The target is Replication factor A protein 3 from Dothideomycetidae, or possibly one domain of it.

Target sequence: MSEATPRITAPYLEQFSHRTVRILGKVRQIRGEMATIEAGGKIDLHLNKDCHLQNNHAFEFIGKVQQDLSVRVLASTDLGPEGSIDFNAIEAVVDATHRYHEIFYAKDE

Starting minibinder sequence: DKEIISLLKRVLKVKREGKGMEKMLEESFNFLAKQPEVSEIAKEFNSMFKYFKKNATKEKKKKNYKVLLDVVEAMYKFFLRLANQ

The predicted pose of the binder on its target:
């Protein structure tokens, strides 16, 4: 059975290359098919046609981490203005899950 | 192990409905803190939960709780994996 989609921030991108991940971040720049978000660091996104991003909003992305550490977006959800989200709280939770990798991100069983 | 499956089903229902998140988190961390395999971990996340309860605005609490429910879900799934070993 598939595991829950891992929740990551920018420092963990390399560890999750080629995997599908969940990222909560602030939209900073939108340029055509590309966007830049802030999620514990800068992440470059390759958008799909269904992405309707808004600057300075918080979004939750489901996407696949690429070899160059950009993320190809599969799904996006607008969470509203970035001030509605406690990013420090979420980053702390994410960091804690990565300290217990064998529980949260075990590979084969 | 029927207990873990029941708890996991409740977490999924709470996530879907968006009701009772705080109570589900309280029950989950109390249960998990008693399990030697994850007691230290559960206490760490419970401390974050308590901080969110006291300090976050109503809107931010819901978002924080949703993330913590993902954590609890993962911990219950971990126990199901152990049961299959």

All structures and effects described here are computed predictions, and none comes from a binding experiment.

The first variant changes binder glutamate 44 to methionine. In the parent sequence, this helix 3 glutamate forms a salt bridge with target Arg99 and a hydrogen bond to target Tyr100. The mutation is expected to reduce affinity and is not kept. The variant cannot be placed reliably on the target, probably because methionine can reproduce neither polar interaction.

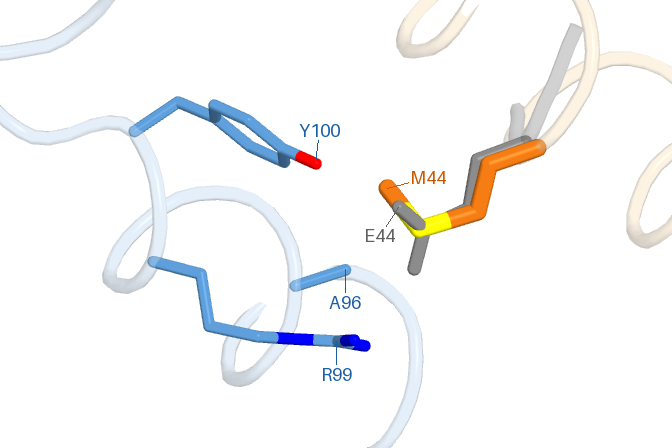
Binder glutamate 44 (gray) to methionine (orange), with target Ala96, Arg99 and Tyr100 in blue. In every panel, a dashed line is a polar contact in that particular model; the discussion ignores those that don't recur across predictions.

The neighboring binder residue, which rests against target Val93, Ala96, Thr97 and Phe104, is mutated next: phenylalanine 45 to aspartate. The predicted effect is strongly negative, and Phe45 stays. No dependable complex emerges, which suggests that this largely hydrophobic patch cannot accommodate a short, charged side chain.

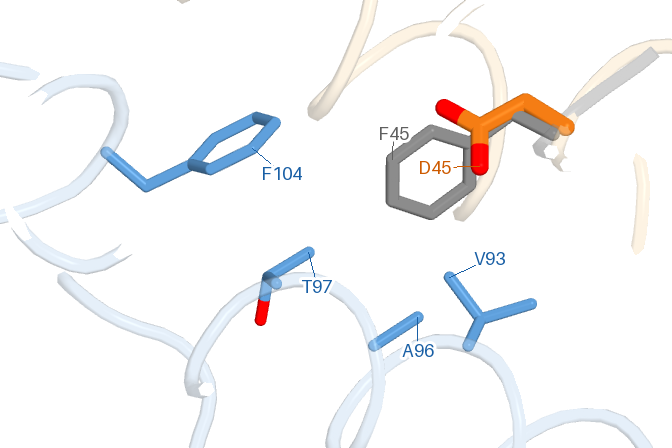
Phenylalanine 45 to aspartate, overlaid on the parent complex, with target Val93, Ala96, Thr97 and Phe104.

Mutating glutamate 44 to isoleucine again replaces the binder's partner for target Arg99 and Tyr100. This is expected to reduce affinity, so the parent sequence stands. The binding mode becomes uncertain; like methionine, a branched hydrocarbon appears to be a poor substitute for the carboxylate.

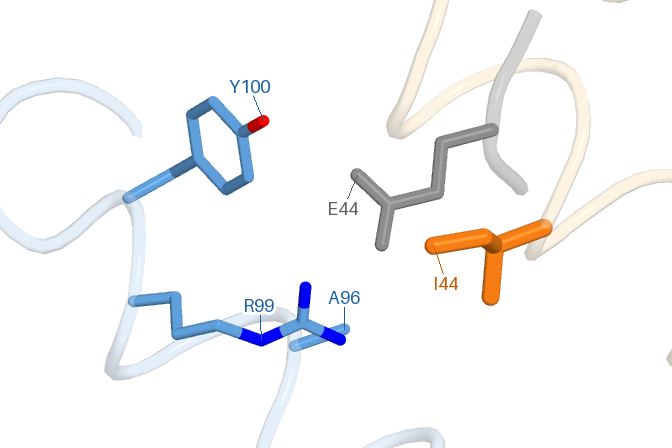
Glutamate 44 to isoleucine, with target Ala96, Arg99 and Tyr100.

On binder helix 4, aspartate 70 to glutamine alters a residue that forms a salt bridge with target Arg7. The predicted effect is negative, and Asp70 is retained. The new contacts cannot be assigned with confidence. Glutamine can form hydrogen bonds but is neutral, so loss of the charge pair is the likely cost.

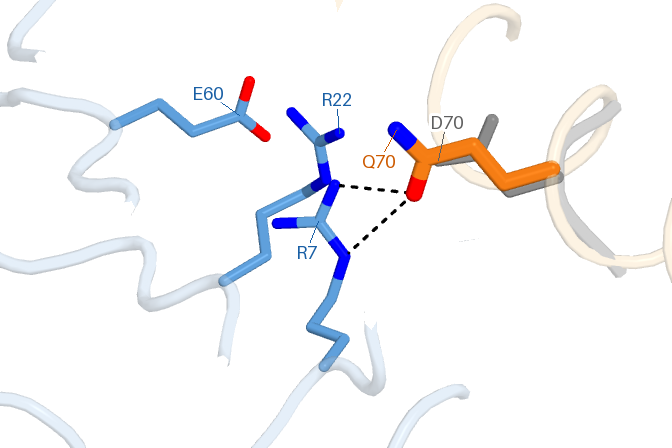
Aspartate 70 to glutamine, with target Arg7, Arg22 and Glu60.

Phenylalanine 45 to methionine replaces the binder ring that lies on target Val93, Ala96, Thr97 and Phe104. Predicted affinity is about the same, and the parent sequence is unchanged. Met45 touches only Val93. Elsewhere, binder Ile41 trades target Ile103 for Ala96, and binder Met48 gains target Ala89, while binder Glu44 loses its hydrogen bond to target Tyr100 and binder Val67 leaves target Val93. A long, flexible hydrophobic residue seems sufficient here, with some readjustment around it.

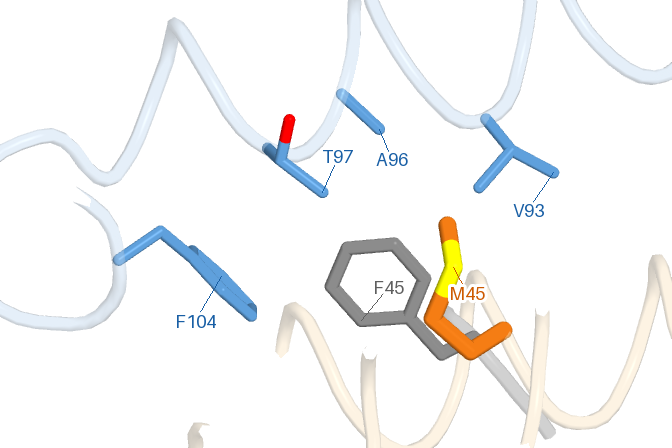
Phenylalanine 45 to methionine, with target Val93, Ala96, Thr97 and Phe104.

Near the end of binder helix 4, arginine 81 to lysine changes a residue that hydrogen bonds to the backbone of target Ile103. The predicted effect is neutral, and Arg81 remains. Lysine makes no persistent contact with the target, implying that the original hydrogen bond contributes little.

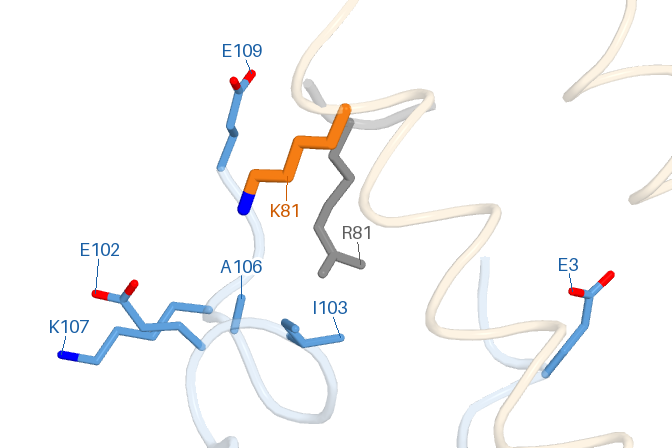
Arginine 81 to lysine, with target residues including Glu102, Ile103 and Ala106.

Valine 67 to alanine shortens a binder side chain on helix 4 that contacts target Arg7, Ile90 and Val93. The mutation is expected to reduce affinity sharply and is discarded. The variant has no well-defined position on the target. Alanine probably leaves a gap where valine fills the space between the two proteins.

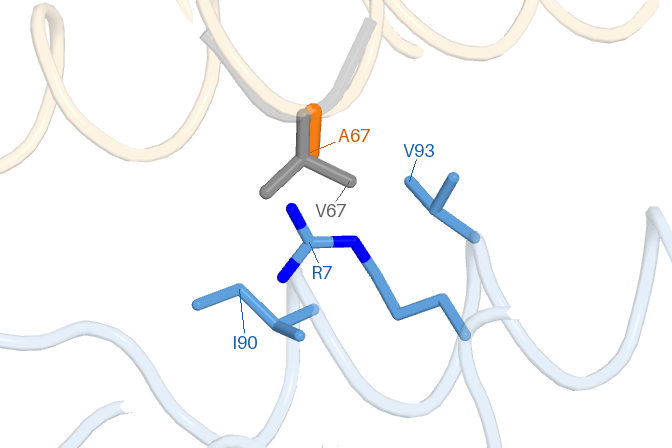
Valine 67 to alanine, overlaid on the parent complex, with target Arg7, Ile90 and Val93.

Glutamate 44 to glycine removes the binder side chain that pairs with target Arg99 and Tyr100. Here the predicted effect is strongly negative, and Glu44 is kept. No reliable arrangement of the complex is obtained. The penalty exceeds that of methionine or isoleucine, plausibly because glycine destabilizes helix 3 as well as giving up the polar contacts.

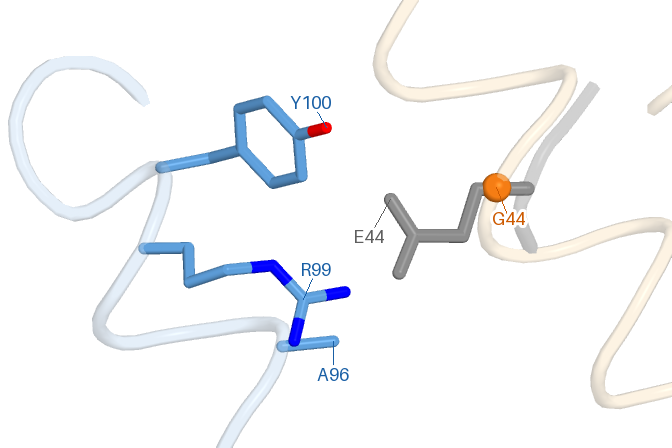
Glutamate 44 to glycine, with target Ala96, Arg99 and Tyr100.

In the next variant, phenylalanine 45 to alanine, a methyl group replaces the binder ring covering target Val93, Ala96, Thr97 and Phe104. This is expected to reduce affinity greatly and is not adopted. The contacts of Ala45 are uncertain. Taken with aspartate and methionine, the result suggests that the position needs hydrophobic bulk, though not necessarily an aromatic ring.

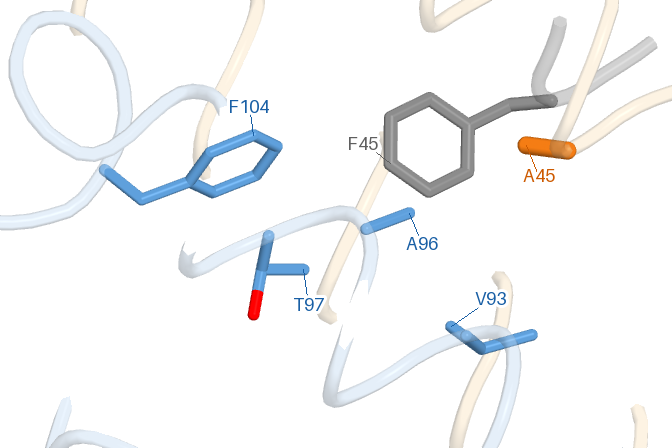
Phenylalanine 45 to alanine, with target Val93, Ala96, Thr97 and Phe104.

One turn earlier on binder helix 3, isoleucine 41 to alanine trims a residue lying against target Tyr100 and Ile103. The predicted effect is positive, and Ala41 enters the parent sequence. Alanine keeps only the Tyr100 contact, and binder Glu40 now meets that tyrosine too. The smaller side chain may let this part of the helix settle more comfortably against the target.

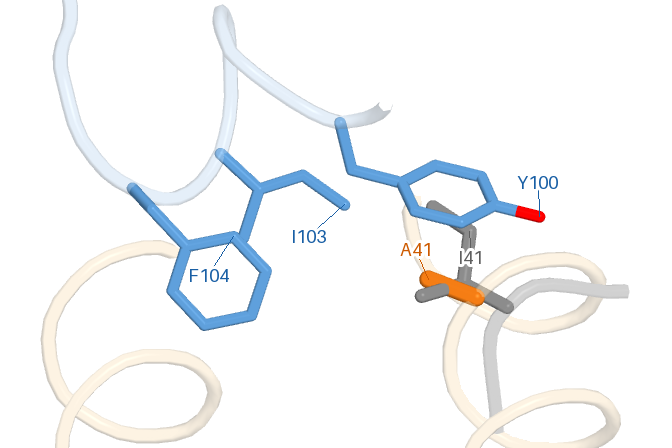
Isoleucine 41 to alanine, with target Tyr100, Ile103 and Phe104.

In the new parent sequence, alanine 41 to tryptophan changes the same binder position, now touching only target Tyr100. The mutation is expected to reduce affinity substantially, so Ala41 stays. The binder no longer docks in a dependable way, most likely because the indole ring is too large for the space.

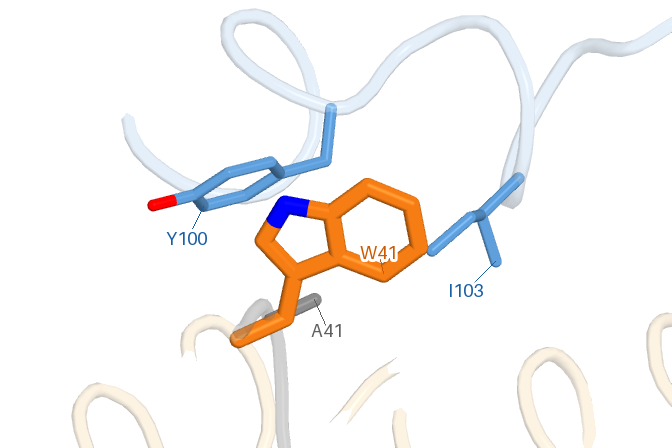
Alanine 41 to tryptophan, with target Tyr100 and Ile103.

Alanine 41 to valine adds a branch to the binder residue beside target Tyr100. Little change in affinity is predicted, and alanine is retained. Val41 reaches target Tyr100, Ile103 and Phe104, but binder Glu40 loses its contact with Tyr100. These changes may offset each other, and the site appears to suit residues smaller than isoleucine.

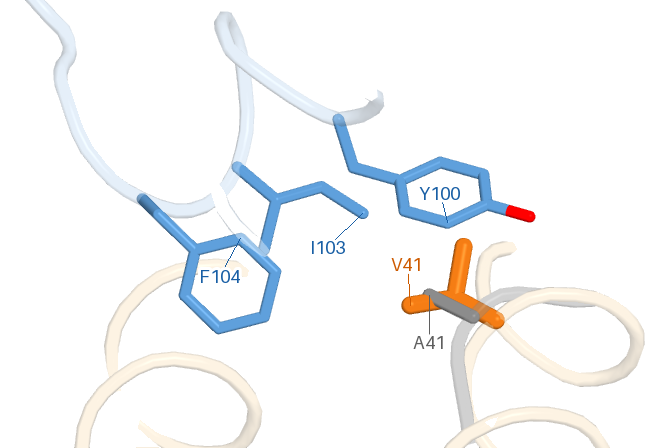
Alanine 41 to valine, with target Tyr100, Ile103 and Phe104.

Glutamate 40 to tryptophan mutates the adjacent binder residue, which also leans on target Tyr100. The predicted effect is negative, and the variant is set aside. Trp40 only grazes the tyrosine, so its large ring may be left exposed with little packing in return.

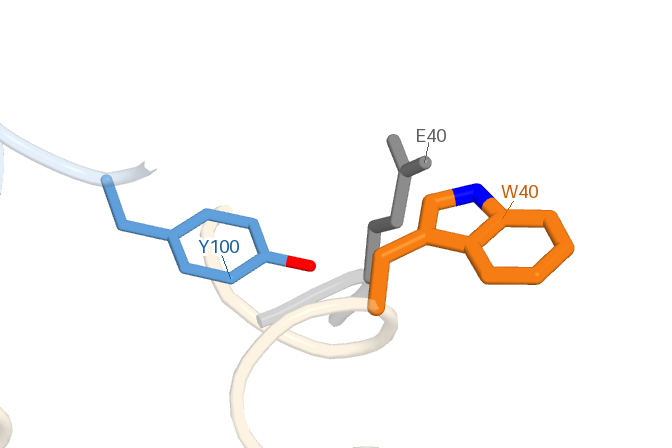
Glutamate 40 to tryptophan, with target Tyr100.

Another variant at this contact with target Tyr100 changes binder glutamate 40 to proline. Affinity is expected to stay about level, and Glu40 remains. Proline also makes only marginal contact with Tyr100. Weakening that contact therefore does not explain the tryptophan result, which more likely reflects the bulky side chain itself.

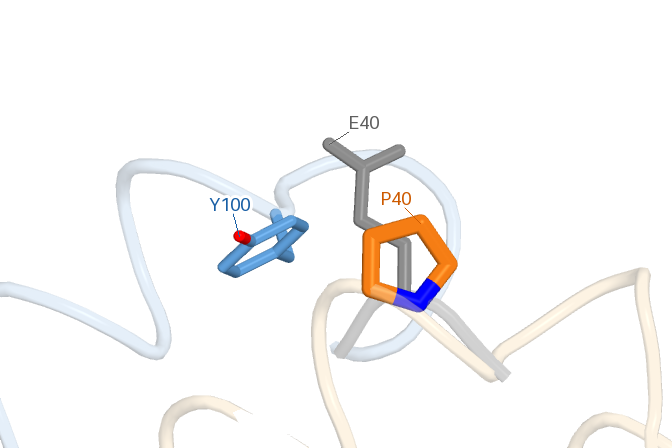
Glutamate 40 to proline, with target Tyr100.

On binder helix 4, asparagine 64 to phenylalanine replaces a residue in light contact with target Asp86, Ala89 and Ile90. The mutation is expected to enhance affinity greatly, and Phe64 joins Ala41 in the parent sequence. The ring sits on target Ala89 and Val93. Binder Phe52 gains target Asp86, while binder Phe52, Val67 and Leu68 all lose contact with Val93. Phenylalanine probably covers this nonpolar face of the target helix far better than a small polar amide, taking over packing from its neighbors.

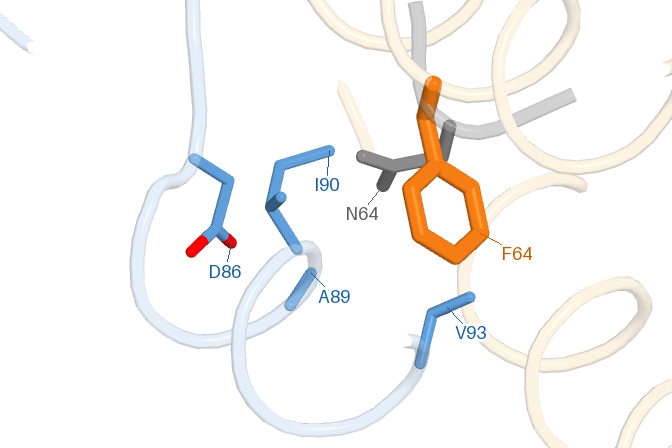
Asparagine 64 to phenylalanine, with target Asp86, Ala89, Ile90 and Val93.

Phenylalanine 52 to histidine alters a ring on binder helix 3 that now contacts target Asp86 and Ala89. The predicted effect is neutral, and the mutation is not carried forward. His52 stays against Ala89 and hydrogen bonds to Asp86, so a polar interaction may compensate for the lower hydrophobicity.

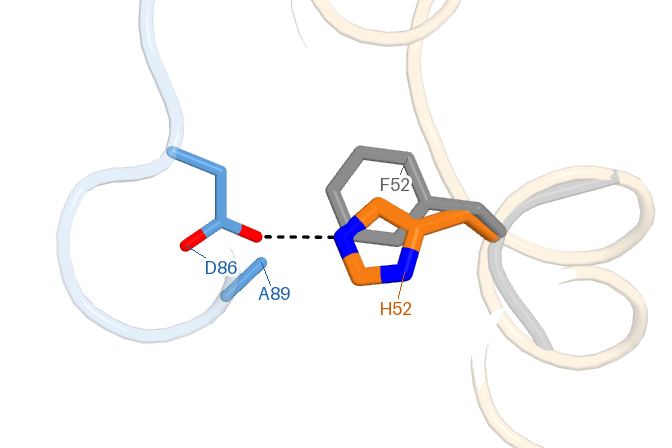
Phenylalanine 52 to histidine, with target Asp86 and Ala89.

Phenylalanine 78 to tyrosine adds a hydroxyl to a ring on binder helix 4 that rests on target Ile103. Predicted affinity is essentially unchanged, and Phe78 is kept. Tyr78 contacts target Glu102 as well as Ile103, but the ring common to both residues probably supplies most of the useful packing.

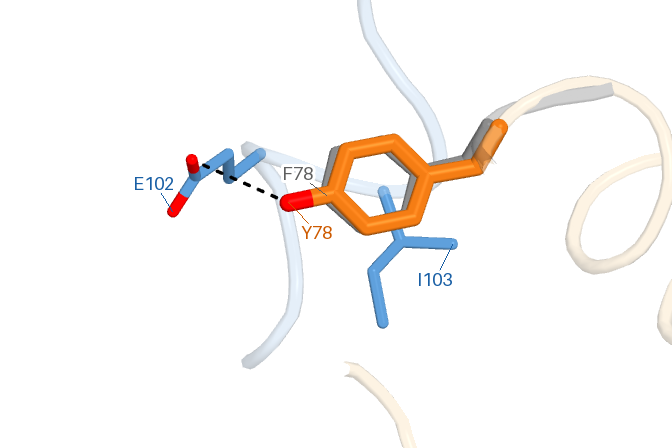
Phenylalanine 78 to tyrosine, with target Glu102 and Ile103.

Binder glutamate 40 to tryptophan, at the contact with target Tyr100, is tested again with Phe64 present. It is once more expected to reduce affinity and is dropped. Trp40 still scarcely reaches Tyr100, suggesting a local penalty that the change on helix 4 does not relieve.

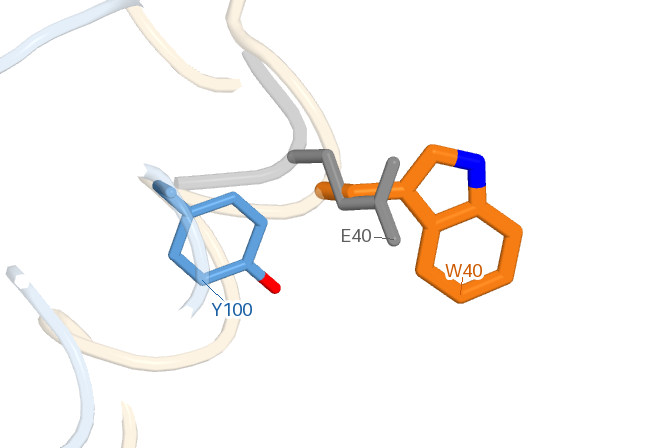
Glutamate 40 to tryptophan, shown beside target Tyr100.

Lysine 63 to tyrosine changes a residue on binder helix 4 that hydrogen bonds to target Ser84 and the backbone of target Leu79, and lies against target Ile85. The predicted effect is positive, and Tyr63 is adopted. The tyrosine hydrogen bonds to target Arg7 and Glu60 and nestles among target Leu24, Glu60, Leu79, Ile85 and Ile90. Binder Leu68 also regains target Val93. Tyrosine seems to suit this mixed pocket, with its ring covering the hydrophobic residues and its hydroxyl reaching the charged ones.

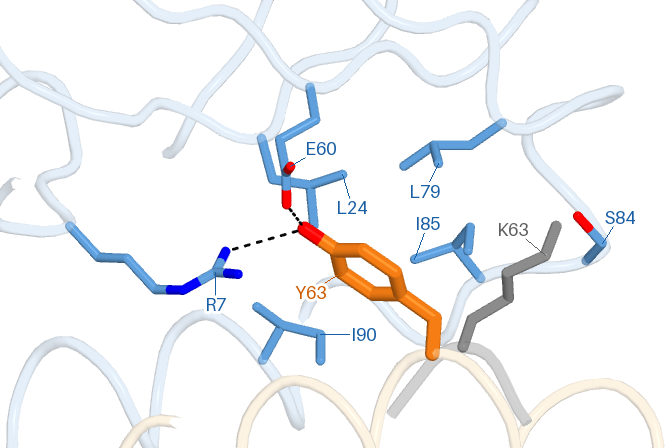
Lysine 63 to tyrosine, with target Arg7, Leu24, Glu60, Leu79, Ser84, Ile85 and Ile90.

The best design overall combines isoleucine 41 to alanine, lysine 63 to tyrosine and asparagine 64 to phenylalanine. Together these mutations are expected to enhance affinity greatly over the starting sequence, and the interface is modelled with confidence.

Final sequence: DKEIISLLKRVLKVKREGKGMEKMLEESFNFLAKQPEVSEAAKEFNSMFKYFKKNATKEKKKYFYKVLLDVVEAMYKFFLRLANQ

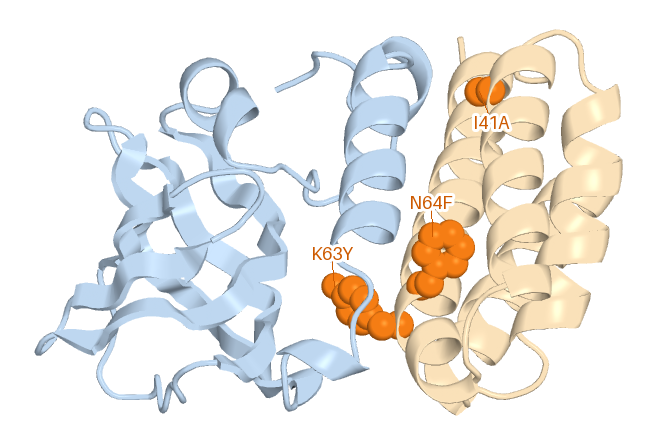
The final complex, with the target in pale blue, the binder in pale orange and the side chains that differ from the start as orange spheres.

The predictions favor a binder whose helices 3 and 4 cover the hydrophobic target surface running from Ala89 and Ile90 through Val93 to Phe104. Binder position 45 needs a large nonpolar side chain, either phenylalanine or methionine. Phenylalanine is favored at 64, valine over alanine at 67, and tyrosine at 63, where the target offers both nonpolar packing and hydrogen bonds. Acidic residues at binder positions 44 and 70 complement this core by pairing with target Arg99 and Arg7, respectively. Binder position 41, beside target Tyr100, does best with a small residue such as alanine or valine.

Conservative changes at binder positions 52, 78 and 81 make little predicted difference, as does proline at 40. The predictions argue against tryptophan at 40 or 41, alanine at 45 or 67, aspartate at 45, and loss of the negative charge at 44 or 70, especially through glycine at 44.